# Substitutions in a minibinder against an LmrA/YxaF-like protein

The target is the transcriptional regulator LmrA/YxaF-like C-terminal domain-containing protein from Actinomycetes.

Target sequence: MITSAALLLREKGVAGTSIAEVLRHSRGPRGSVGFHFPGGRAELLTDALGWAGGLVTTILREAASQGTRPDEVFAGICDHYEHQLATSEFAAGCPVGAAAQEAYGDAALGPVISSIIDDWHTGLTAVLTRSGHDPDAATDLAMVCISALEGAISMSRVKRSTAPIRTVRDRIVPMLAAPT

Starting binder sequence: MDLYIPLMVGGGQYDYDSLTPKEKELYDKADDKWAAYTIYTRKHGYDSPEAEKLLEEFKKAAKEFMEQVEKDEEKQ

Predicted starting complex, target first:
């Protein structure tokens, strides 16, 4: 169920992701609605956002641990979303980015979304400082990267084009390769 | 690359309905391991032997899934 909710969040956002639709997607019987989630829809969406956000967080944490170059890591994440958008006919965005637009003020989901973005920010900052970037510059640059890529995903969906992601990648990658 | 395994498995690279029964079994196993890892780390953080164990269990299951898909494609 969590995976199905995360996949639906990519396309339909928070408002479009119901328990009934998640069950249909996961092939669970409708009669099991609420059995596995005592916290209801809010708990399911929290777990789905964590599931989806954790994909990027884990990549960034592993990259920092392994000393992977920040330009290589960012380009790889960009290439993934470019591929995902192209193969989904521009329907599948970032579930965390979509939720951030819809639910930033939600008492349950807002703090979860904020925490996921903090994890991304911390992880990419660590990749940059490990590669020799100044810590203050790395903190700012990491937020620029996150903001630019999330914006590019949104623009790619609206424009039905991967050009926004390609532009962000091509302009930001040189900034990541050269320590500041 | 091992670094991008989460995005390759969890990022919608595979059409579930097109998977063989064995591939679906291995996909679901990897998926359950990923859910366990993200539930744990959201609650307890990333810096513990238990978080490391859960991540390694996911990676193993994900690699088994990807290897099975590769084998099945070679037979077609």
């Amino acid at each position: 169920m969590i995976t199905s909710a995360a996949l639906l969040l990519r396309e339909k956002g928070v408002a479009g992701t119901s328990i009934a639709e998640v069950l249909r997607h996961s092939r669970g019987p409708r009669g099991s609605v609420g059995f596995h989630f005592p916290g209801g829809r809010a708990e399911l969406l929290t777990d789905a956002l964590g599931w989806a956000g954790g994909l990027v967080t884990t990549i960034l944490r592993e990259a920092a641990s392994q000393g992977t170059r920040p330009d290589e890591v960012f380009a790889g994440i960009c290439d993934h979303y470019e591929h995902q958008l192209a193969t989904s006919e521009f329907a599948a965005g970032c579930p965390v980015g979509a939720a951030a637009q819809e639910a930033y003020g939600d008492a349950a989901l807002g703090p979860v979304i904020s925490s996921i973005i903090d994890d991304w920010h911390t992880g990419l900052t660590a990749v940059l400082t490990r590669s020799g970037h100044d810590p203050d510059a790395a903190t700012d640059l990491a937020m620029v990267c996150i903001s630019a890529l999330e914006g590019a995903i949104s623009m790619s969906r609206v424009k039905r084009s991967t050009a926004p992601i390609r532009t962000v990648r091509d302009r930001i990658v040189p900034m990541l390769a050269a320590p500041t | 690359m091992d670094l991008y395994i989460p995005l390759m498995v969890g990022g919608g690279q595979y059409d579930y309905d097109s998977l063989t029964p064995k591939e679906k079994e291995l996909y679901d196993k990897a998926d359950d391991k990923w859910a366990a890892y993200t539930i744990y780390t959201r609650k307890h953080g990333y810096d513990s032997p238990e978080a490391e164990k859960l991540l390694e269990e996911f990676k193993k299951a994900a690699k088994e899934f990807m290897e099975q898909v590769e084998k099945d494609e070679e037979k077609q």

All structures and binding effects described here are computed predictions, not measurements.

## Trial 1: leucine 7 to arginine, lysine 24 to aspartate, arginine 42 to glutamine, tyrosine 46 to phenylalanine

The binder's Leu7, in helix 1, packs against the target's Leu55, Ile59 and His80. In helix 2, Lys24 has no steady contact and Arg42 forms a salt bridge with target Asp47, while loop residue Tyr46 rests on target Thr57 and Arg61.

Predicted affinity decreases sharply, so the starting design stays. The pose shifts, and neither Arg7 nor Asp24 holds a contact. Gln42 hydrogen-bonds to the backbone of target Thr46, and Phe46 keeps the tyrosine's partners while adding target Asp119. A charge facing a largely nonpolar patch and a lost salt bridge are both plausible causes.

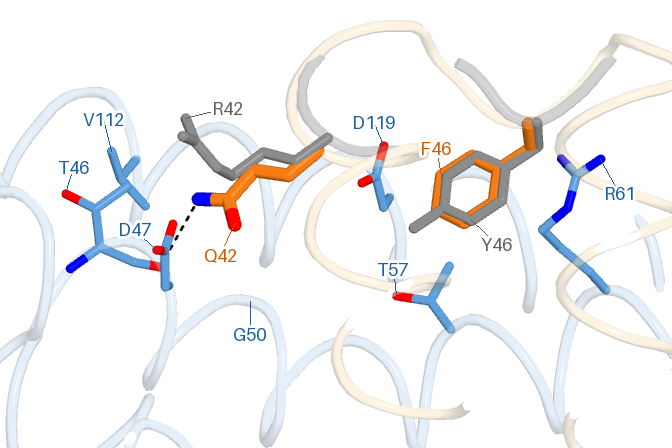
Tyrosine 46 to phenylalanine and arginine 42 to glutamine near target Thr46, Asp47, Thr57 and Arg61, with old side chains gray, new ones orange and target residues blue. Only one of the repeated predictions is pictured each time, with dashes for its possible hydrogen bonds; a bond that most other predictions lack is treated as absent in the text.

## Trial 2: tyrosine 4 to phenylalanine

The binder's Tyr4, in helix 1, packs on target Ile59 and Gly76 and hydrogen-bonds to the backbone of Glu72.

Removing its hydroxyl increases predicted affinity, and this becomes the best design so far. Phe4 gives up the hydrogen bond but adds target Val73, and the neighboring binder Leu3 gains target Thr68. The site probably rewards nonpolar packing more than a hydroxyl that must shed water to enter.

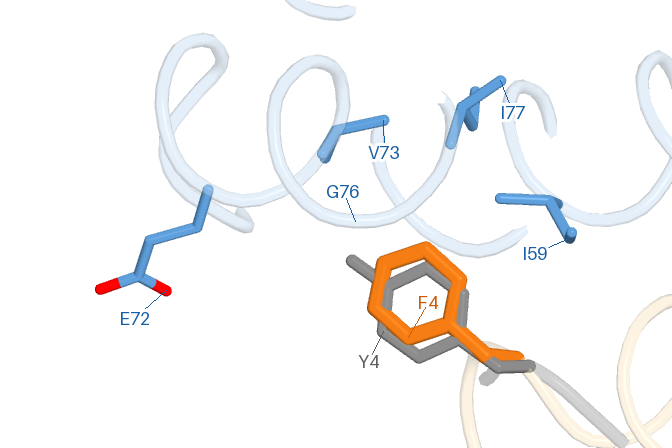
Tyrosine 4 to phenylalanine beside target Ile59, Glu72, Val73 and Gly76.

## Trial 3: glutamine 13 to glutamate

Gln13, in the binder loop after helix 1, only grazes target His83 in the best design so far.

The substitution is predicted to be neutral and is not kept. Glu13 hydrogen-bonds to His83, while binder Asp31 loses a hydrogen bond to target Trp51. A polar contact at the rim may be worth little more than the water it replaces.

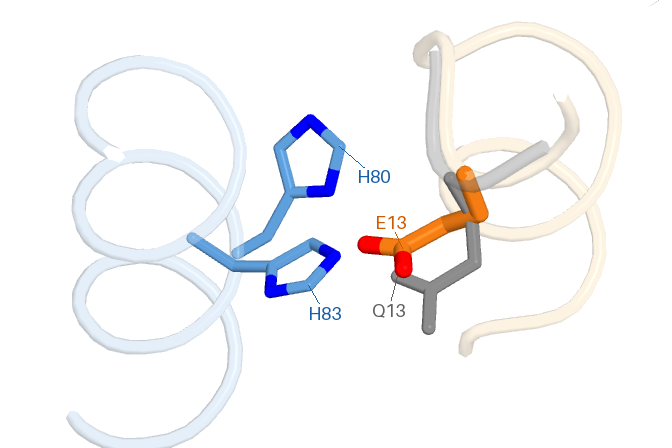
Glutamine 13 to glutamate near target His80 and His83.

## Trial 4: tyrosine 46 to phenylalanine

This substitution from trial 1 now comes alone, at the binder ring that lies on target Thr57 and Arg61.

Predicted affinity is essentially unchanged, and the tyrosine stays. Phe46 packs on the same residues, suggesting that the hydroxyl is dispensable and that this substitution alone does not explain trial 1.

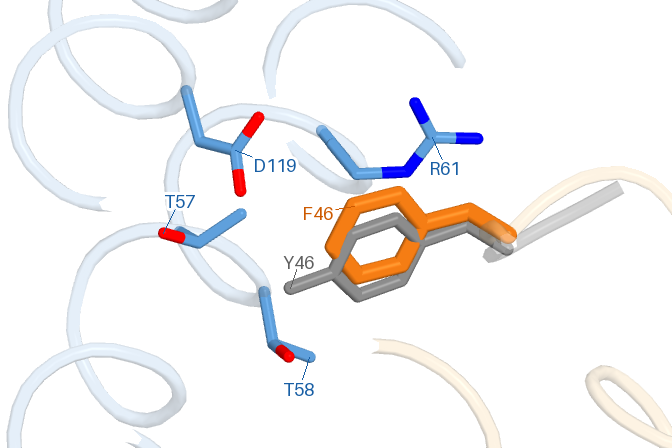
Tyrosine 46 to phenylalanine against target Thr57 and Arg61.

## Trial 5: phenylalanine 4 to glutamate, glutamine 13 to phenylalanine, tyrosine 37 to valine, isoleucine 39 to leucine

The binder's Phe4 sits against target Ile59, Val73 and Gly76, and Gln13 brushes His83. In helix 2, Tyr37 lightly touches target Thr58 and Ile39 packs on target Ile2.

The variant underperforms badly in silico and is dropped. It cannot be placed reliably on the target, so there are no new contacts to read. A carboxylate in the ring's nonpolar site is my main suspect, though the other substitutions may contribute.

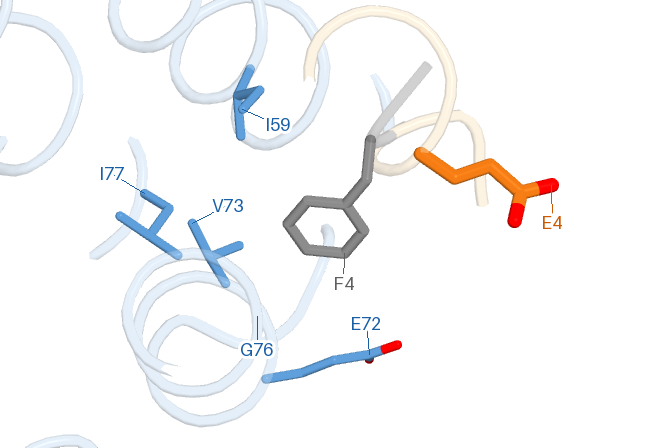
Phenylalanine 4 to glutamate, with target Ile59, Val73 and Gly76.

## Trial 6: glycine 10 to valine

Gly10, at the end of the binder's helix 1, makes only glancing contact with target Trp51 and Leu55.

Adding a side chain is predicted to be neutral, so glycine remains. Val10 packs on Trp51 and binder Tyr37 gains a hydrogen bond to target Thr58, but binder Pro6 loses target Ile59. The gains and the loss may cancel.

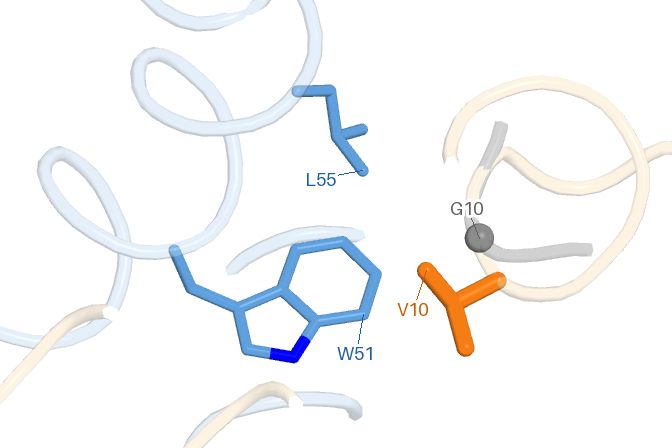
Glycine 10 to valine beside target Trp51 and Leu55.

## Trial 7: leucine 7 to tyrosine, glutamine 13 to leucine, aspartate 28 to tryptophan, arginine 42 to histidine

The binder's Leu7 contacts target Leu55, Ile59, Ile77 and His80, and Gln13 skims His83. Asp28, in helix 2, has no steady partner, while Arg42 packs on target Thr46 and pairs with Asp47.

Predicted affinity decreases, and none of these is retained. In a shifted pose, Tyr7 only brushes target Gly76 and Ile77. Leu13 packs on target His83, Trp28 on Pro29, and His42 on Thr46 and Val112. The new contacts apparently fail to repay the lost salt bridge and binder Leu3's departure from target Ile59, Glu62 and Ala63.

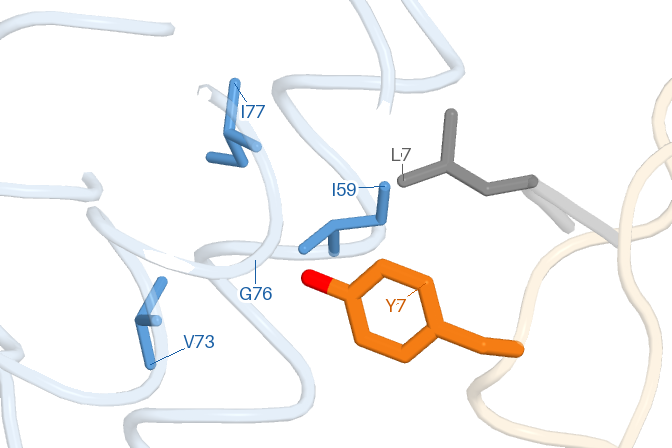
Leucine 7 to tyrosine near target Ile59, Gly76 and Ile77, with the old binder laid onto the new pose.

## Trial 8: leucine 3 to isoleucine, glycine 10 to valine, aspartate 31 to leucine, tyrosine 46 to phenylalanine

The binder's Leu3, in helix 1, covers target Ile59, Glu62, Ala63 and Thr68, and Gly10 grazes Trp51 and Leu55. Asp31, in helix 2, hydrogen-bonds to target Thr3 and Trp51, and Tyr46 lies on Thr57 and Arg61.

This combination outperforms the best design so far in silico, and all four substitutions carry forward. Ile3 and Phe46 keep their predecessors' partners, Val10 packs on target Trp51 and Leu55, and Leu31 lightly touches Thr3 and Trp51. Since Val10 and Phe46 were each neutral alone, the gain may come from a better fit of Ile3, from no longer having to desolvate Asp31, or from the combination.

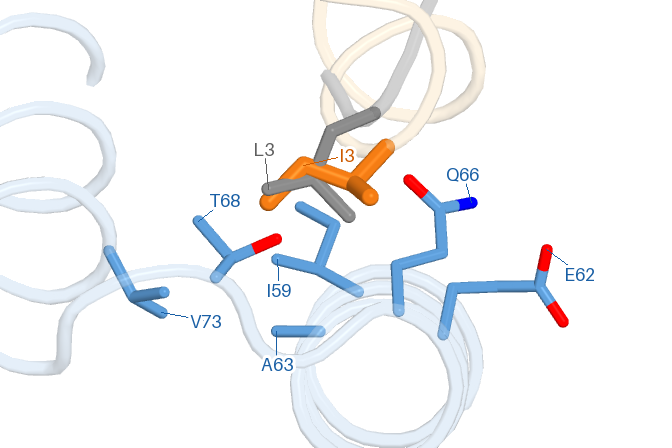
Leucine 3 to isoleucine against target Ile59, Glu62, Ala63 and Thr68.

## Trial 9: phenylalanine 4 to tyrosine, valine 10 to methionine, arginine 42 to asparagine, phenylalanine 46 to aspartate

The binder's Phe4 contacts target Ile59, Val73 and Gly76, and Val10 contacts Trp51 and Leu55. Arg42 now just packs on target Thr46, and Phe46 covers Thr57 and Arg61.

The set is predicted to be strongly deleterious and is discarded. Tyr4 trades target Val73 for the Glu72 backbone hydrogen bond, Met10 keeps valine's partners, and Asn42 makes only faint contacts. Asp46 forms a salt bridge with target Arg61 but leaves Thr57, and binder Trp34 loses target Thr58. Reversing trial 2 probably costs something, and an exposed salt bridge may be a poor replacement for a ring.

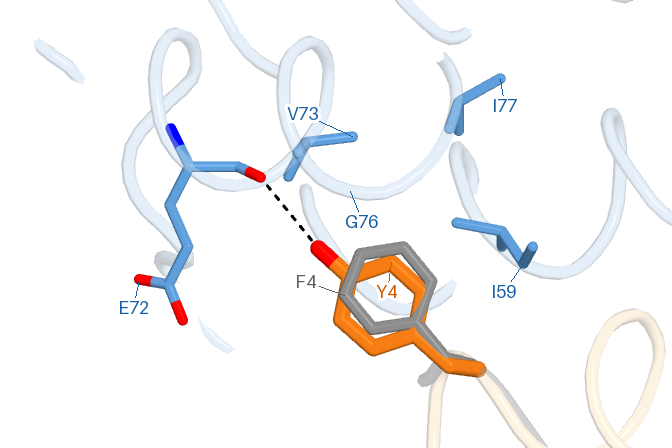
Phenylalanine 4 to tyrosine beside target Ile59, Glu72, Val73 and Gly76.

## Trial 10: proline 6 to methionine

Pro6, in the binder's helix 1, packs on target Leu55.

With methionine here, predicted affinity decreases, so proline stays. Met6 reaches target Thr58, Ile59 and Glu62 instead, but binder Ile3 loses Glu62 and Thr68, and Phe4 loses Ile59. Binder Asp2 also comes close to the like charge of target Glu62. The longer side chain seems to unseat its neighbors.

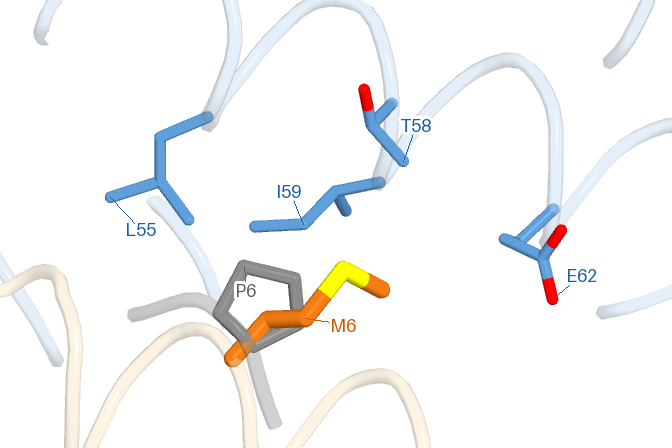
Proline 6 to methionine near target Leu55, Thr58, Ile59 and Glu62.

## Trial 11: leucine 7 to alanine

The binder's Leu7 spans target Leu55, Ile59 and His80.

Shortening it leaves predicted affinity about the same, and leucine is kept. Ala7 touches only His80, and binder Pro6 loses target Leu55. The contacts do not explain this tolerance, but it suggests that trial 1 suffered from something beyond lost leucine packing.

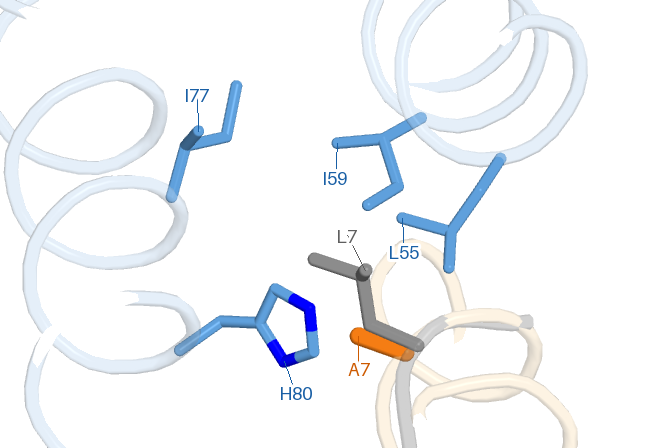
Leucine 7 to alanine facing target Leu55, Ile59 and His80.

## Trial 12: phenylalanine 4 to tyrosine, arginine 42 to phenylalanine, phenylalanine 46 to glutamate, leucine 55 to methionine

The binder's Phe4 rests on target Ile59, Val73 and Gly76, Arg42 on Thr46, and Phe46 on Thr57 and Arg61. The binder's own Leu55, in helix 3, packs on target Thr58.

A large decrease in predicted affinity rules this variant out. Tyr4 again loses target Val73, Phe42 adds Val112, and Met55 only skims Thr58 and Glu62. Glu46 leaves target Thr57 and pairs with Arg61, while binder Asp47 loses its salt bridge to that arginine. The new acid may merely displace an existing partner at the cost of the ring's packing.

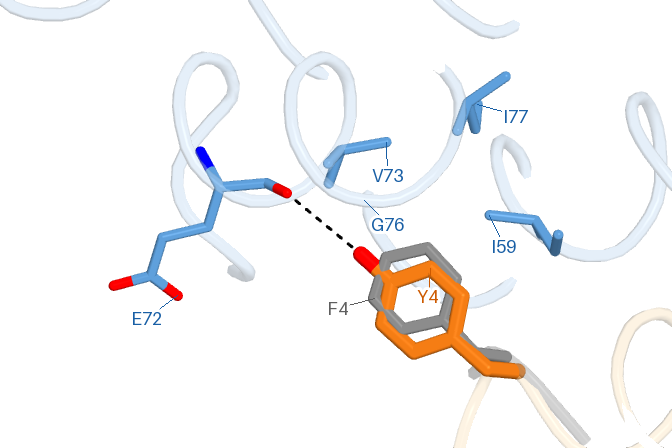
Phenylalanine 4 to tyrosine, with target Ile59, Glu72, Val73 and Gly76.

## Trial 13: isoleucine 39 to lysine

Ile39, in the binder's helix 2, packs on target Ile2.

Lysine is predicted to be neutral and is not adopted. It exchanges that packing for a salt bridge with target Asp47, apparently an even trade at a position within reach of both nonpolar and acidic surface.

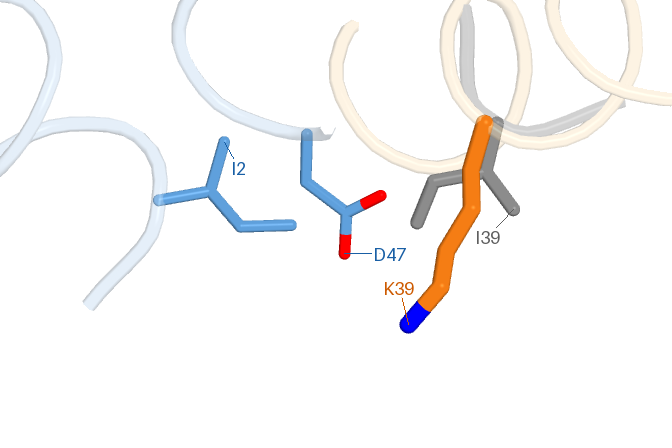
Isoleucine 39 to lysine near target Ile2 and Asp47.

## Trial 14: valine 10 to methionine, glycine 11 to arginine, glycine 12 to arginine, arginine 42 to isoleucine

The binder's Val10 packs on target Trp51 and Leu55, and Arg42 on Thr46. In the loop after helix 1, Gly11 grazes target Arg10, Leu55, His80 and Gln84, and Gly12 grazes Arg10.

The design underperforms by a wide margin in silico and is set aside. It docks differently, with Met10 on target Trp51, Arg11 and Arg12 at Thr3, and Ile42 on Gly76, where Phe4 used to sit. Bulky cations may not fit a glycine turn beside target Arg10, though no substitution is isolated.

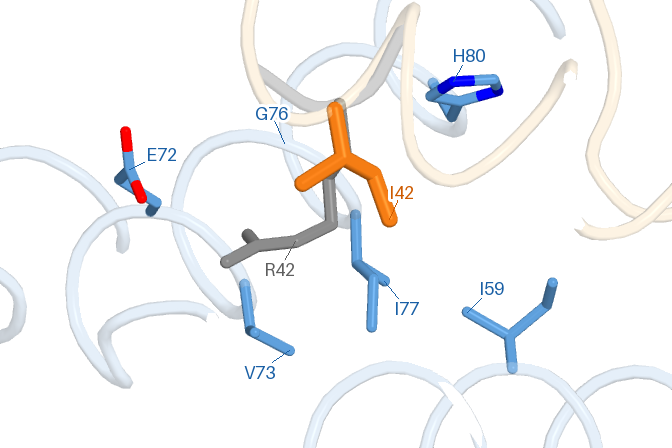
Arginine 42 to isoleucine near target Ile59, Val73 and Gly76, with the old binder laid onto the new pose.

## Trial 15: phenylalanine 4 to histidine, valine 10 to lysine, phenylalanine 46 to methionine, lysine 59 to glutamine

The binder's Phe4 meets target Ile59, Val73 and Gly76, Val10 meets Trp51 and Leu55, and Phe46 meets Thr57 and Arg61. Lys59, in helix 3, forms a salt bridge with target Glu62.

Predicted affinity falls steeply, leaving the best design so far in place. The pose shifts: His4 keeps only Ile59 of the ring's partners, and both it and Gln59 hydrogen-bond to target Glu62. Met46 retains its site, but Lys10 has no steady contact and binder Ile3 loses target Glu62, Ala63 and Thr68. Making helix 1's contact face more polar probably loosens it.

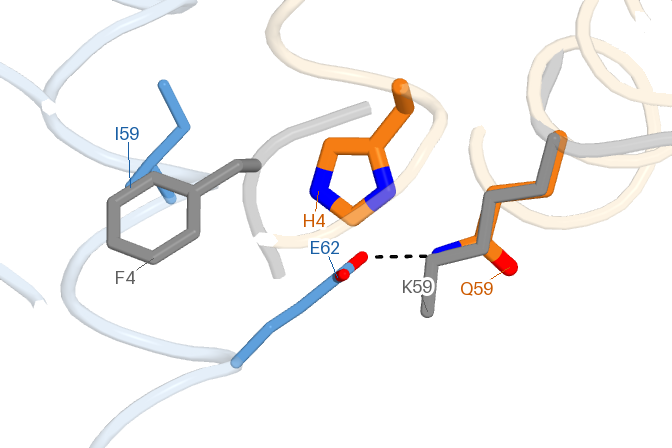
Phenylalanine 4 to histidine and lysine 59 to glutamine near target Ile59 and Glu62, with the old binder laid onto the new pose.

## Trial 16: glutamine 13 to glutamate

The substitution from trial 3 returns in a design where the binder's Gln13 has no steady target contact.

It is again predicted to be neutral, and glutamine stays. Glu13 finds no partner either, consistent with a position that mostly sees solvent.

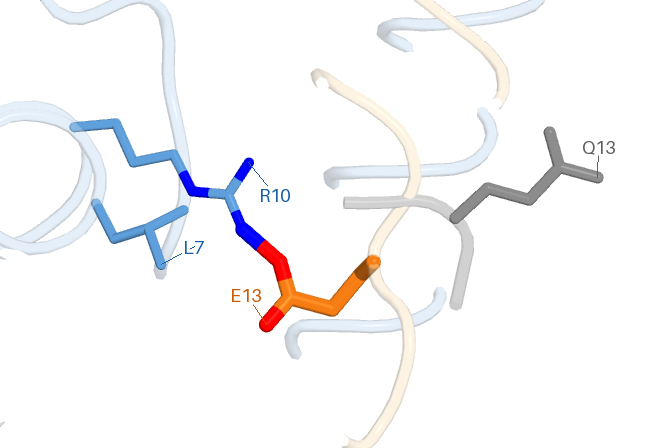
Glutamine 13 to glutamate, with target Leu7 and Arg10.

## Trial 17: methionine 1 to leucine, leucine 7 to tyrosine, isoleucine 39 to tyrosine, phenylalanine 46 to tyrosine

The binder's N-terminal Met1 packs on target Thr68 and Glu72, and Leu7 on Leu55, Ile59 and His80. Ile39 touches target Ile2, and Phe46 lies on Thr57 and Arg61.

Predicted affinity holds about level, and the set is not carried forward. Leu1 and Tyr46 keep the same partners, and Tyr39 adds target Asp47. Tyr7 packs on target Leu55, Thr58, Ile59 and Glu62 and hydrogen-bonds to Glu62, while binder Ile3 loses Ile59, Glu62 and Thr68. Tyrosine can evidently fit at position 7, but its gains may come at Ile3's expense.

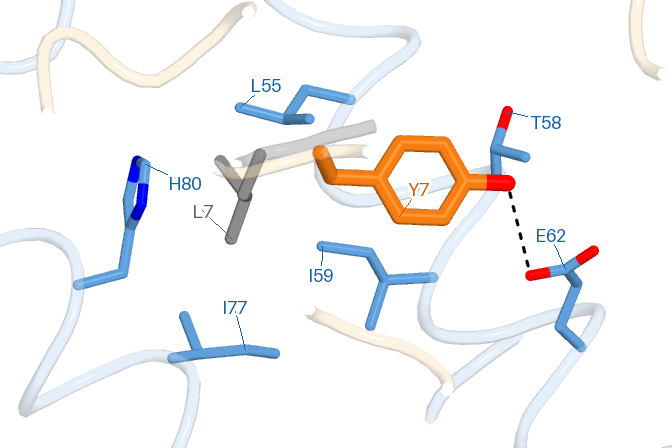
Leucine 7 to tyrosine among target Leu55, Thr58, Ile59, Glu62 and His80.

## The final design

The best design overall comes from trial 8. It carries leucine 3 to isoleucine, tyrosine 4 to phenylalanine, glycine 10 to valine, aspartate 31 to leucine and tyrosine 46 to phenylalanine. It far outperforms the starting design in silico, with a confidently modelled interface.

Final binder sequence: MDIFIPLMVVGGQYDYDSLTPKEKELYDKALDKWAAYTIYTRKHGFDSPEAEKLLEEFKKAAKEFMEQVEKDEEKQ

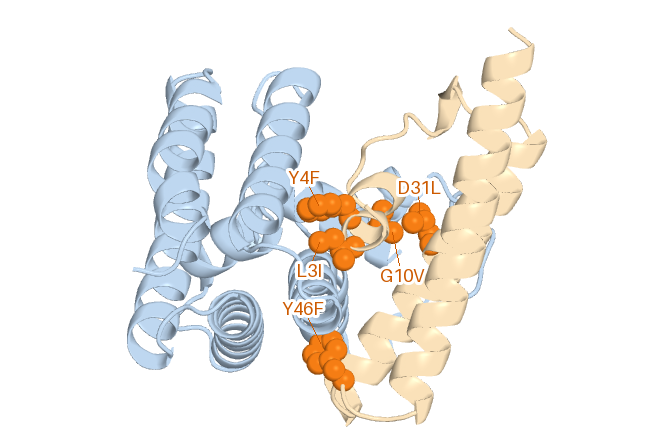
The whole final complex, with the target pale blue, the binder pale orange and side chains that differ from the start as orange spheres.

## What this target wants from a binder

The predictions favor a nonpolar face on the binder's helix 1. Phenylalanine at position 4, against target Ile59, Val73 and Gly76, is the only substitution predicted to be beneficial on its own. Beside it, a branched aliphatic residue at position 3 covers target Ile59, Glu62, Ala63 and Thr68. Proline is preferred to methionine at position 6, and valine at 10 packs on target Trp51 and Leu55, though it is neutral alone.

The binder's Trp34 and Thr38 cover the target helix around Trp51, and its Asp47 pairs with target Arg61, but none of these was varied. Position 46 accepts either phenylalanine or tyrosine over target Thr57 and Arg61. Positions 7, 13 and 39 tolerate some change without a predicted gain.

The predictions argue against polar side chains at position 4 and bulk that displaces positions 3 and 4. Positive charges at 7 or 10 to 12, acids at 46, and replacements of Arg42 or Lys59 appear only in variants that underperform in silico, always with other substitutions, so those cautions are less certain. The models give little reason to trade nonpolar packing for an extra hydrogen bond or salt bridge.